# Interface Chemistry of a Minibinder Against an S30EA Protein

The binder covers a surface where two target helices present nonpolar side chains, bordered by charged residues, loops and a neighboring strand. The target is the sigma 54 modulation protein/ribosomal protein S30EA from Nitrososphaerota, or possibly one domain of it.

Target sequence: MSEKIPLYIIGLSKDEPASEILMSKFGDALEKVQQVLSDIIEAKISVKSQNPEGSRTHYDVTATVKTSKRQLVYTESGWDILKICDQLIKKLEREMPKHDDNRQRESIRKRKD

Starting design, a helical minibinder of 91 residues: HLSHEEEERLKEEVIRKAEEVLRKMQEVVRKMRESGDPEYERLKKRTEAFIAFLEQLRRNNTELELLREYLKAARKALRERRRLLREYENQ

The two are predicted to dock like this:
Amino acid sequence: MSEKIPLYIIGLSKDEPASEILMSKFGDALEKVQQVLSDIIEAKISVKSQNPEGSRTHYDVTATVKTSKRQLVYTESGWDILKICDQLIKKLEREMPKHDDNRQRESIRKRKD
Amino acid sequence: HLSHEEEERLKEEVIRKAEEVLRKMQEVVRKMRESGDPEYERLKKRTEAFIAFLEQLRRNNTELELLREYLKAARKALRERRRLLREYENQ
Repeated sequence: MSEKIPLYIIGLSKDEPASEILMSKFGDALEKVQQVLSDIIEAKISVKSQNPEGSRTHYDVTATVKTSKRQLVYTESGWDILKICDQLIKKLEREMPKHDDNRQRESIRKRKD
Repeated sequence: HLSHEEEERLKEEVIRKAEEVLRKMQEVVRKMRESGDPEYERLKKRTEAFIAFLEQLRRNNTELELLREYLKAARKALRERRRLLREYENQ
């Protein structure tokens, strides 16, 4: 039974090499996080590019992860779209609790390091 | 743990390999044009996108691991182009 999370990229053409790499990298991250946060419904990566007049391209990227209870939203900007992807993945993985939260963040009692 | 010099040497090696892959992509696409392959226009544009993206990564001084991910994607794209051309020519 397949449990693949739908992932959409907006603002990059499917013919762009960056799109395929982003799909692969962020898709793998979602599969990893789904093992901890099992109610993920879908995710979207929205890319906005600036400086279309031909110097360097600056990217503003928003990753939105929709769950049954809320949306998780992460943003990054910069000149290197692959680095931005890694930064977004780190935010997704770092902000996920090690166990399911009860709707809201609860104090996590530390046993021992 | 790589020294700065070792990392830069490896980046240069990955870039050289990527450039070789891109030249091979261009060769396949040129053969597609000569053969009348209907995939020519799409794959020409996509190959140009690969070339532009590598130049972007070079300008940005992209990290070694990410350059390796680019190289992996480029190699996959070359294999697909070769497969499509072979299928068309065997038609």

All structures and outcomes here are computed predictions, untested in the laboratory. Each trial mutates the best design so far, called the baseline, and is compared with it. Residues belong to the binder unless identified as the target's.

## The middle of helix 2

Trial 1 makes Phe53→Glu, replacing a ring that rests against target Pro17, Ala18, Ile81 and Leu82. The variant ranks far lower. It cannot be placed reliably on the target, probably because burying a carboxylate among nonpolar groups is costly.

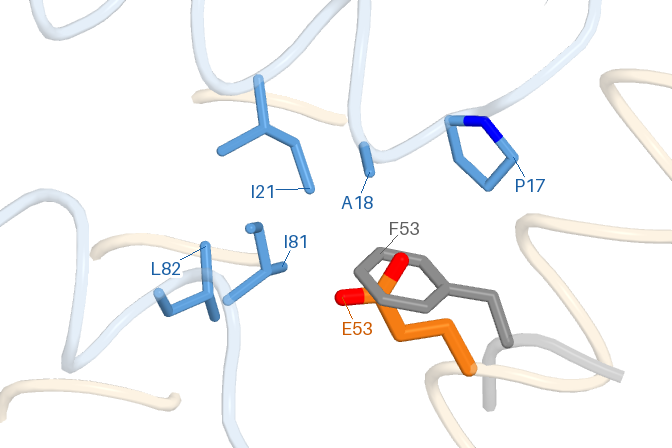
Phe53→Glu beside target Pro17, Ala18, Ile81 and Leu82, with the old side chain gray, the new one orange and target residues blue. Dashes in these pictures mark polar contacts in a single prediction; the text counts only contacts that most of the models share.

Trial 2 introduces Phe50→Tyr where the ring meets target Pro17. The calculation favors it, and Tyr50 enters the baseline. The ring keeps its contact and adds a hydrogen bond to target Glu20, suggesting that a hydroxyl suits this polar border.

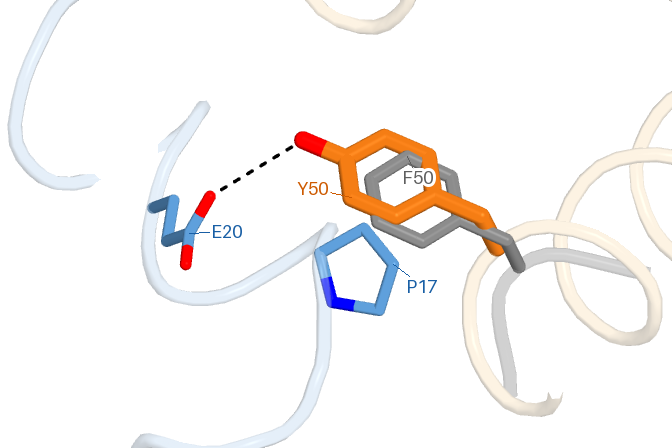
Phe50→Tyr with target Pro17 and Glu20.

Trial 3 tests Phe53→Leu in the nonpolar patch between the target helices. The result is far inferior by the score. No dependable binding arrangement emerges, so hydrophobicity without the ring's size and shape seems insufficient.

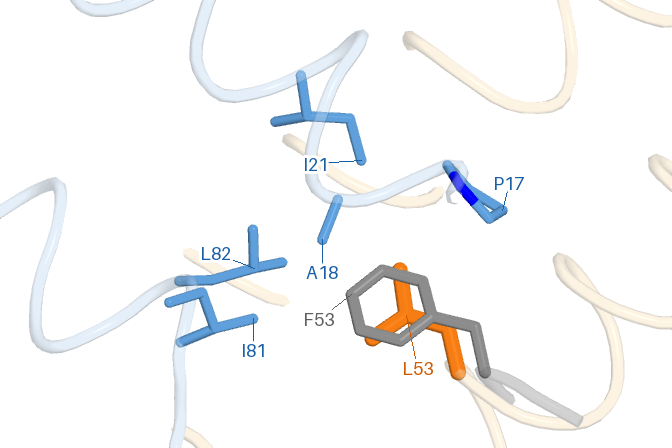
Phe53→Leu among target Pro17, Ala18, Ile81 and Leu82.

## Helices 1 and 3 and the interface rim

Trial 4 combines Leu22→His, at a helix 1 site without persistent target contact, and Leu66→Asn, where helix 3 lies against target Leu82 and Lys83. The pair ranks far higher and is carried forward. His22 remains uninvolved, while Asn66 keeps the contact with target Leu82 and hydrogen-bonds to target Lys25 and Asp86.

Elsewhere, Arg42 gains a salt bridge to target Asp15 and Tyr70 meets target Ile21, while Ala49 and Glu69 lose packing contacts. An amide linking both target helices plausibly explains the gain, although neither mutation is tested alone.

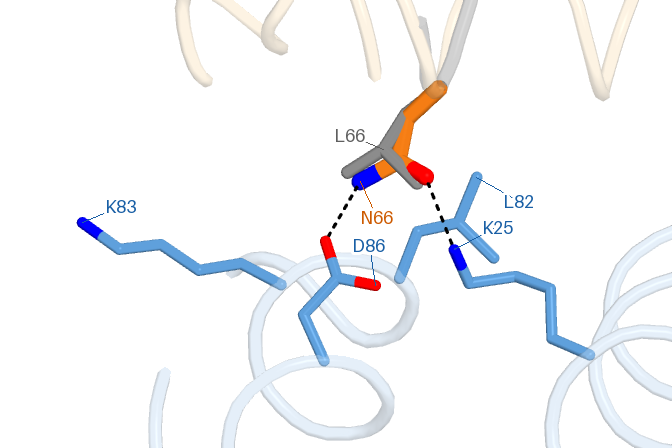
Leu66→Asn with target Lys25, Leu82, Lys83 and Asp86, the old binder superimposed on the new pose.

Trial 5 makes Glu5→Arg at a helix 1 position lacking a stable target contact. Its rank is essentially unchanged, and the baseline keeps Glu5. Arginine finds no partner either, which probably explains the indifference to charge.

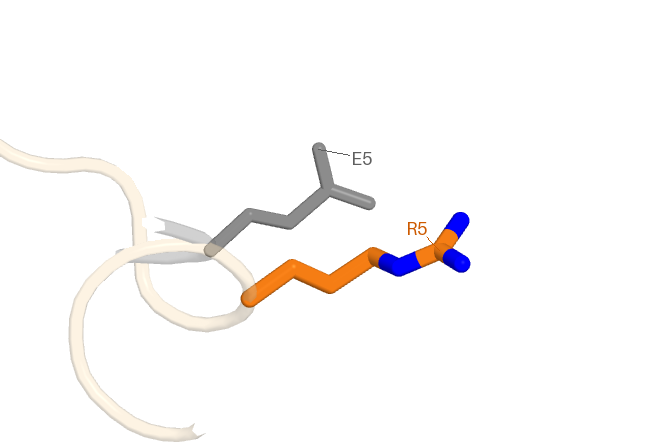
Glu5→Arg, with no target residue near enough to draw.

Trial 6 applies Thr62→Arg to a loop residue hydrogen-bonded to target Asp80. The calculation strongly disfavors it. The complex becomes uncertain, suggesting that a long, complementary charge cannot replace a short, well-placed hydroxyl.

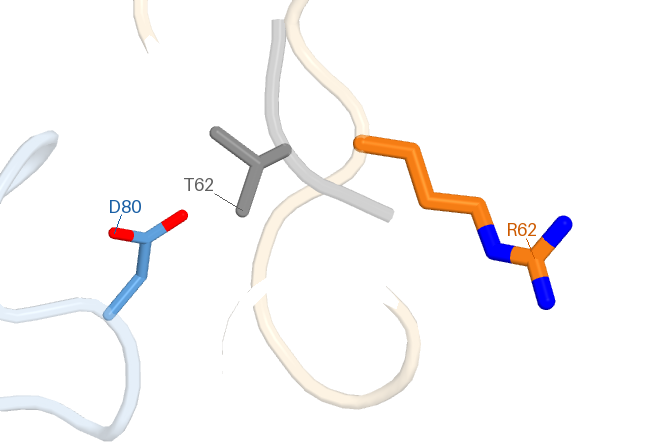
Thr62→Arg near target Asp80, the variant superimposed on the earlier design's pose.

Trial 7 pairs Ala49→Asp with Arg81→Ile. The alanine grazes target Pro17, and the arginine has no lasting target contact. The variant is superior by the score and becomes the baseline. Asp49 only brushes target Glu16 and Pro17, and the new isoleucine stays uninvolved. Glu69 and Lys76 gain packing against target Lys25 and Glu20, respectively, but the mutated residues' own contacts do not explain the improvement.

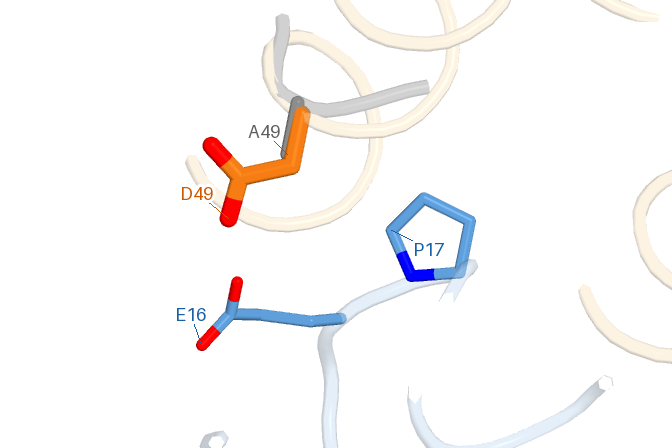
Ala49→Asp beside target Glu16 and Pro17.

## Contacts spanning the target helices

Trial 8 repeats Phe53→Leu on this baseline, where the ring still touches both target helices. It ranks lower. Leucine reaches only target Pro17, while Gln56 and Asn60 lose their respective hydrogen bonds to target Tyr59 and the backbone of target Trp79. The ring may therefore help seat the end of helix 2.

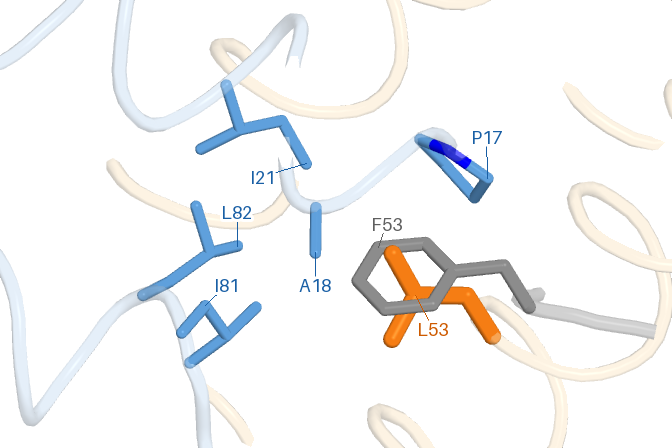
Phe53→Leu facing target Pro17, Ala18, Ile81 and Leu82.

Trial 9 joins Asn66→Ser, at the link between target Lys25 and Asp86, with Lys72→Arg, at a glancing contact with target Ser24. The pair is strongly disfavored by the calculation. Ser66 still touches target Leu82 but bonds to target Asp80 instead, and Arg72 has no steady partner. Among other shifts, Arg42 loses its salt bridge and Arg46 gains one with target Glu20. Serine may be too short to span the helices.

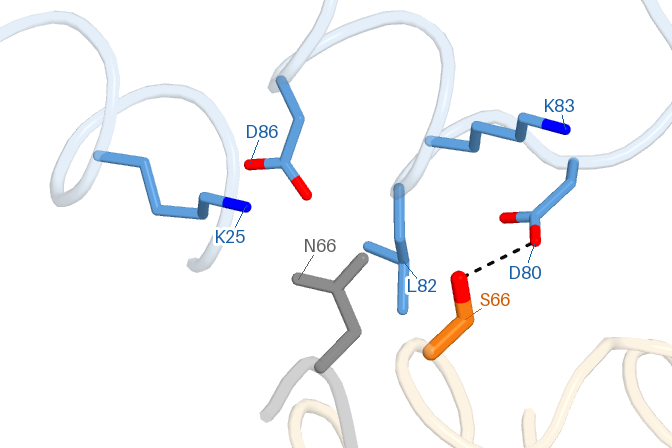
Asn66→Ser with target Lys25, Asp80, Leu82 and Asp86.

Trial 10 alters the same link through Asn66→Gln, and adds Lys76→Tyr at a salt bridge to target Glu20. This design ranks far lower. Gln66 merely skims target Asp80, Leu82 and Lys83, and Tyr76 disengages, although Arg46 and Tyr50 pick up target Glu20. Either the overlong amide or the lost charge could be responsible.

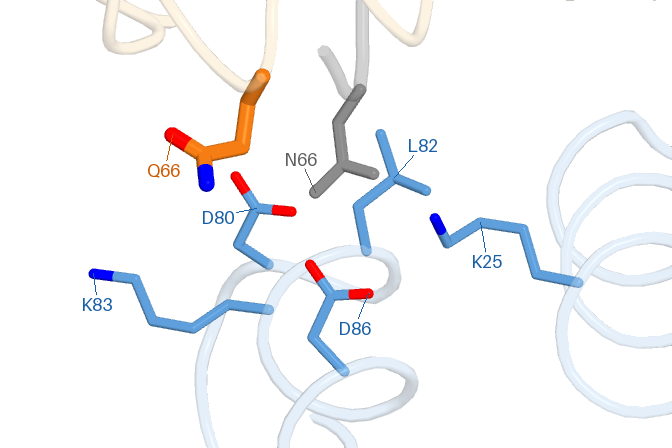
Asn66→Gln near target Lys25, Asp80, Leu82, Lys83 and Asp86.

Trial 11 changes only the bridging amide, with Asn66→Met. It is far inferior by the score. Methionine retains packing against target Leu82 but neither hydrogen bond, which supports a need for polar bonding here.

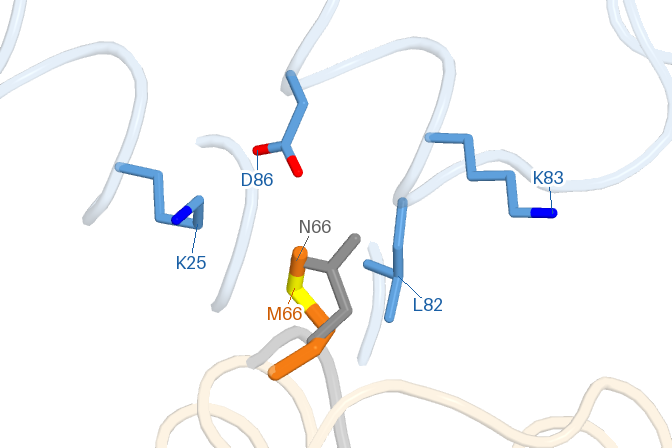
Asn66→Met beside target Lys25, Leu82, Lys83 and Asp86.

Trial 12 makes Phe53→Met, replacing the ring that spans the nonpolar patch. The calculation strongly disfavors it. Methionine touches target Pro17 and Ala18 but misses the other helix, and Gln56 and Asn60 lose their hydrogen bonds to the target. A flexible chain apparently cannot fill this space as a flat ring does.

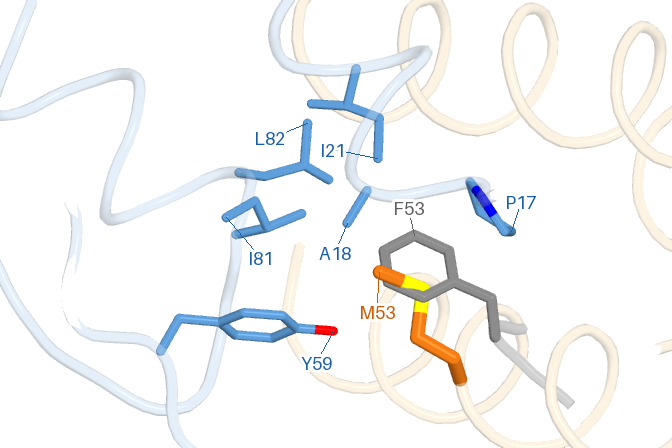
Phe53→Met with target Pro17, Ala18, Tyr59, Ile81 and Leu82.

## Around the loop between helices 2 and 3

Trial 13 combines Thr62→Ile and Glu69→Asp. The threonine bonds to target Asp80, and the glutamate lies against target Lys25. The variant ranks far lower. Ile62 trades the hydrogen bond for contact with target Leu82, Asp69 adds a salt bridge to target Lys25, and Tyr70 leaves target Ile21. The missing hydroxyl is a plausible cause, consistent with trial 6.

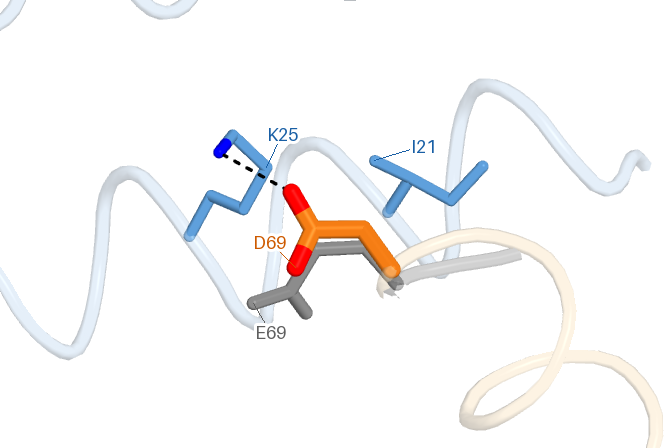
Glu69→Asp with target Ile21 and Lys25.

Trial 14 introduces Asn60→Leu and Asn66→Pro. Asn60 bonds to target Arg56 and the backbone of target Trp79 while touching target Asp80, and Asn66 links the target helices. The pair is far inferior by the score. Leu60 rests against target Trp79 and Asp80, and Pro66 against target Leu82, without hydrogen bonds. Packing seems a poor substitute, and proline may also strain helix 3.

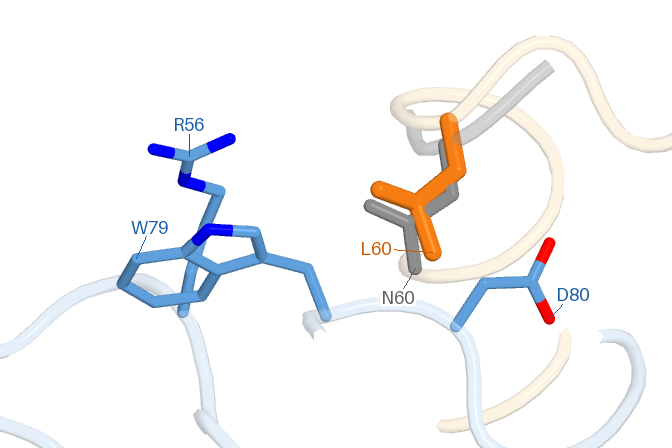
Asn60→Leu beside target Arg56, Trp79 and Asp80.

Trial 15 couples Tyr50→Val, at the contact with target Pro17, to Asn60→Asp, at the bonds to target Arg56 and Trp79. It is strongly disfavored by the calculation, which finds no trustworthy placement. Valine removes the ring, while aspartate cannot donate a side-chain hydrogen bond and may repel target Asp80. Either could contribute.

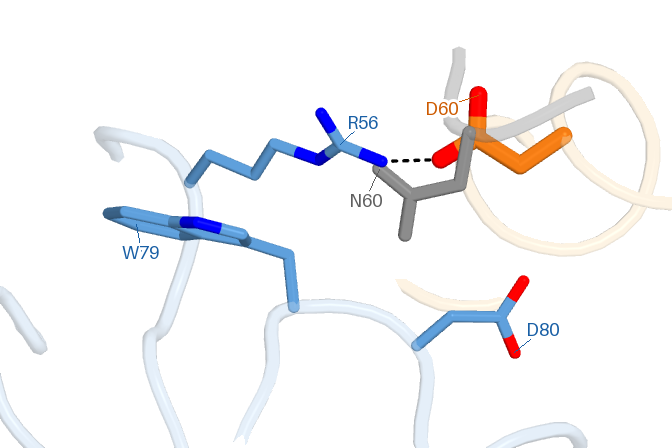
Asn60→Asp near target Arg56, Trp79 and Asp80.

## The nonpolar patch and its borders

Trial 16 makes Asp49→Ile, at the faint contact with target Glu16 and Pro17, and Tyr70→Val, over target Ile21. The design ranks far lower. Ile49 now presses against target Glu16, Val70 still reaches target Ile21, and Glu69 loses its packing on target Lys25. Thinner nonpolar coverage may matter, but the contacts give no clear explanation.

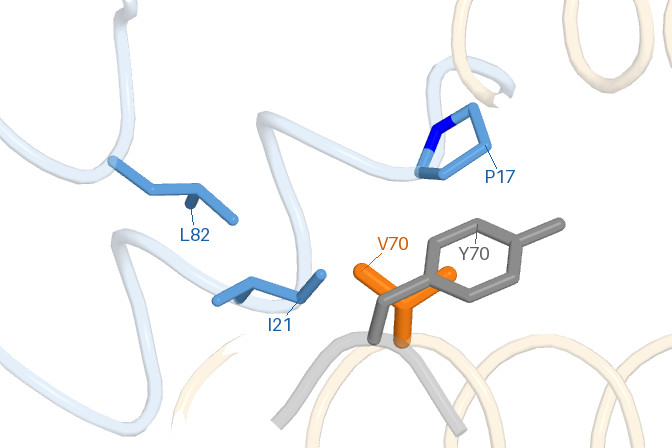
Tyr70→Val with target Pro17, Ile21 and Leu82.

Trial 17 pairs Tyr50→Trp, over target Pro17, with Asn66→Met, between target Lys25 and Asp86. It is far inferior by the score. Trp50 spreads across target Pro17, Glu20 and Ile21 as Tyr70 loses its contact, and Met66 touches target Leu82 and Asp86 without hydrogen bonding. Given trial 11, methionine alone could account for the decline.

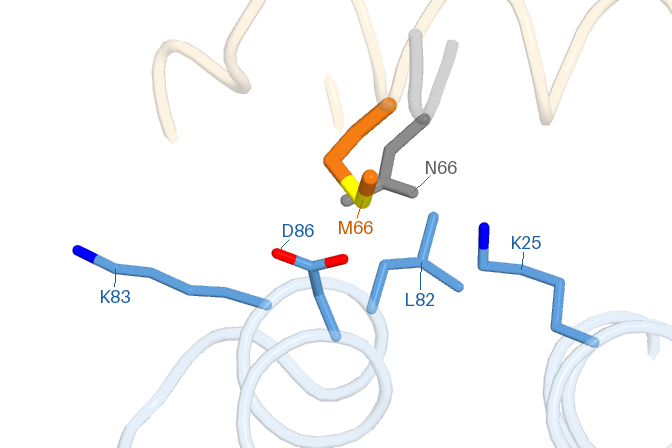
Asn66→Met among target Lys25, Leu82, Lys83 and Asp86.

Trial 18 tests Tyr50→Phe and Leu57→Phe, at contacts with target Pro17 and Leu82, respectively. The calculation strongly disfavors the pair and leaves the binder's position unresolved. Because the starting design accommodates Phe50, crowding by Phe57 is the likelier cause, though it is not isolated.

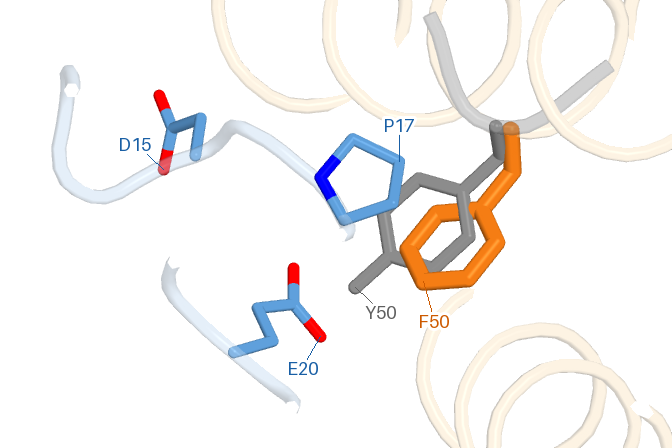
Tyr50→Phe beside target Asp15, Pro17 and Glu20.

Trial 19 combines Phe53→Ser, in the nonpolar patch, with Glu69→Asp, against target Lys25. The variant ranks far lower. Ser53 touches only target Pro17, and Gln56 loses its bond to target Tyr59. Asp69 again forms a salt bridge with target Lys25, but the loss of the ring probably dominates.

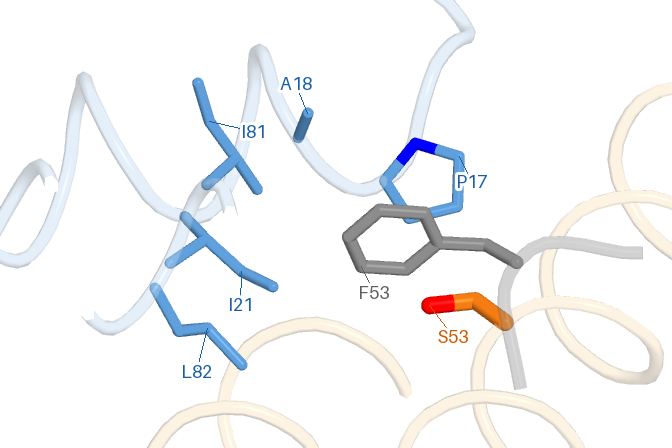
Phe53→Ser facing target Pro17, Ala18, Ile81 and Leu82.

## The interface as a whole

The best design is that of trial 7, carrying Leu22→His, Ala49→Asp, Phe50→Tyr, Leu66→Asn and Arg81→Ile. It ranks far higher than the start, and its interface is predicted with confidence.

Final sequence: HLSHEEEERLKEEVIRKAEEVHRKMQEVVRKMRESGDPEYERLKKRTEDYIAFLEQLRRNNTELENLREYLKAARKALREIRRLLREYENQ

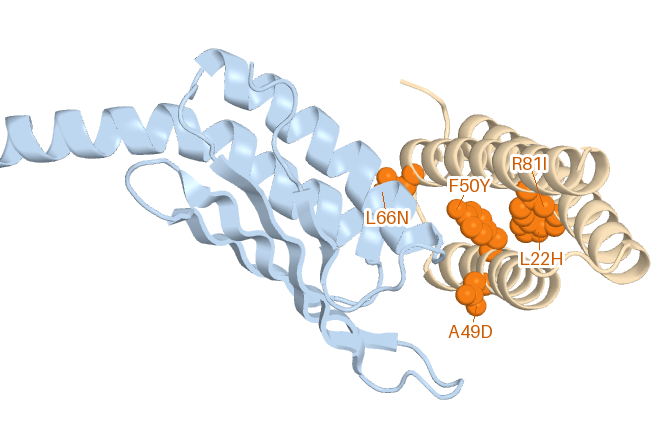
The final complex, with the target pale blue, the binder pale orange and side chains that differ from the start as orange spheres.

The predictions favor a nonpolar center built on Phe53, which spans both target helices, flanked by Leu57 on target Leu82 and by Tyr70 and Ala73 on target Ile21. They prefer tyrosine to phenylalanine at position 50, over target Pro17, although its hydrogen bond to target Glu20 is absent from the final model.

Around this center they favor short polar side chains: Asn66 between target Lys25 and Asp86, Thr62 at target Asp80, and Asn60 at target Arg56 and Trp79. Gln56 bonds to target Tyr59, while Arg42 and Lys76 pair with target Asp15 and Glu20 at the rim. The calculations argue against a charged or nonaromatic residue at position 53 and against exchanging the short hydrogen-bonding groups for longer or nonpolar ones, even when the variant gains packing or a salt bridge elsewhere.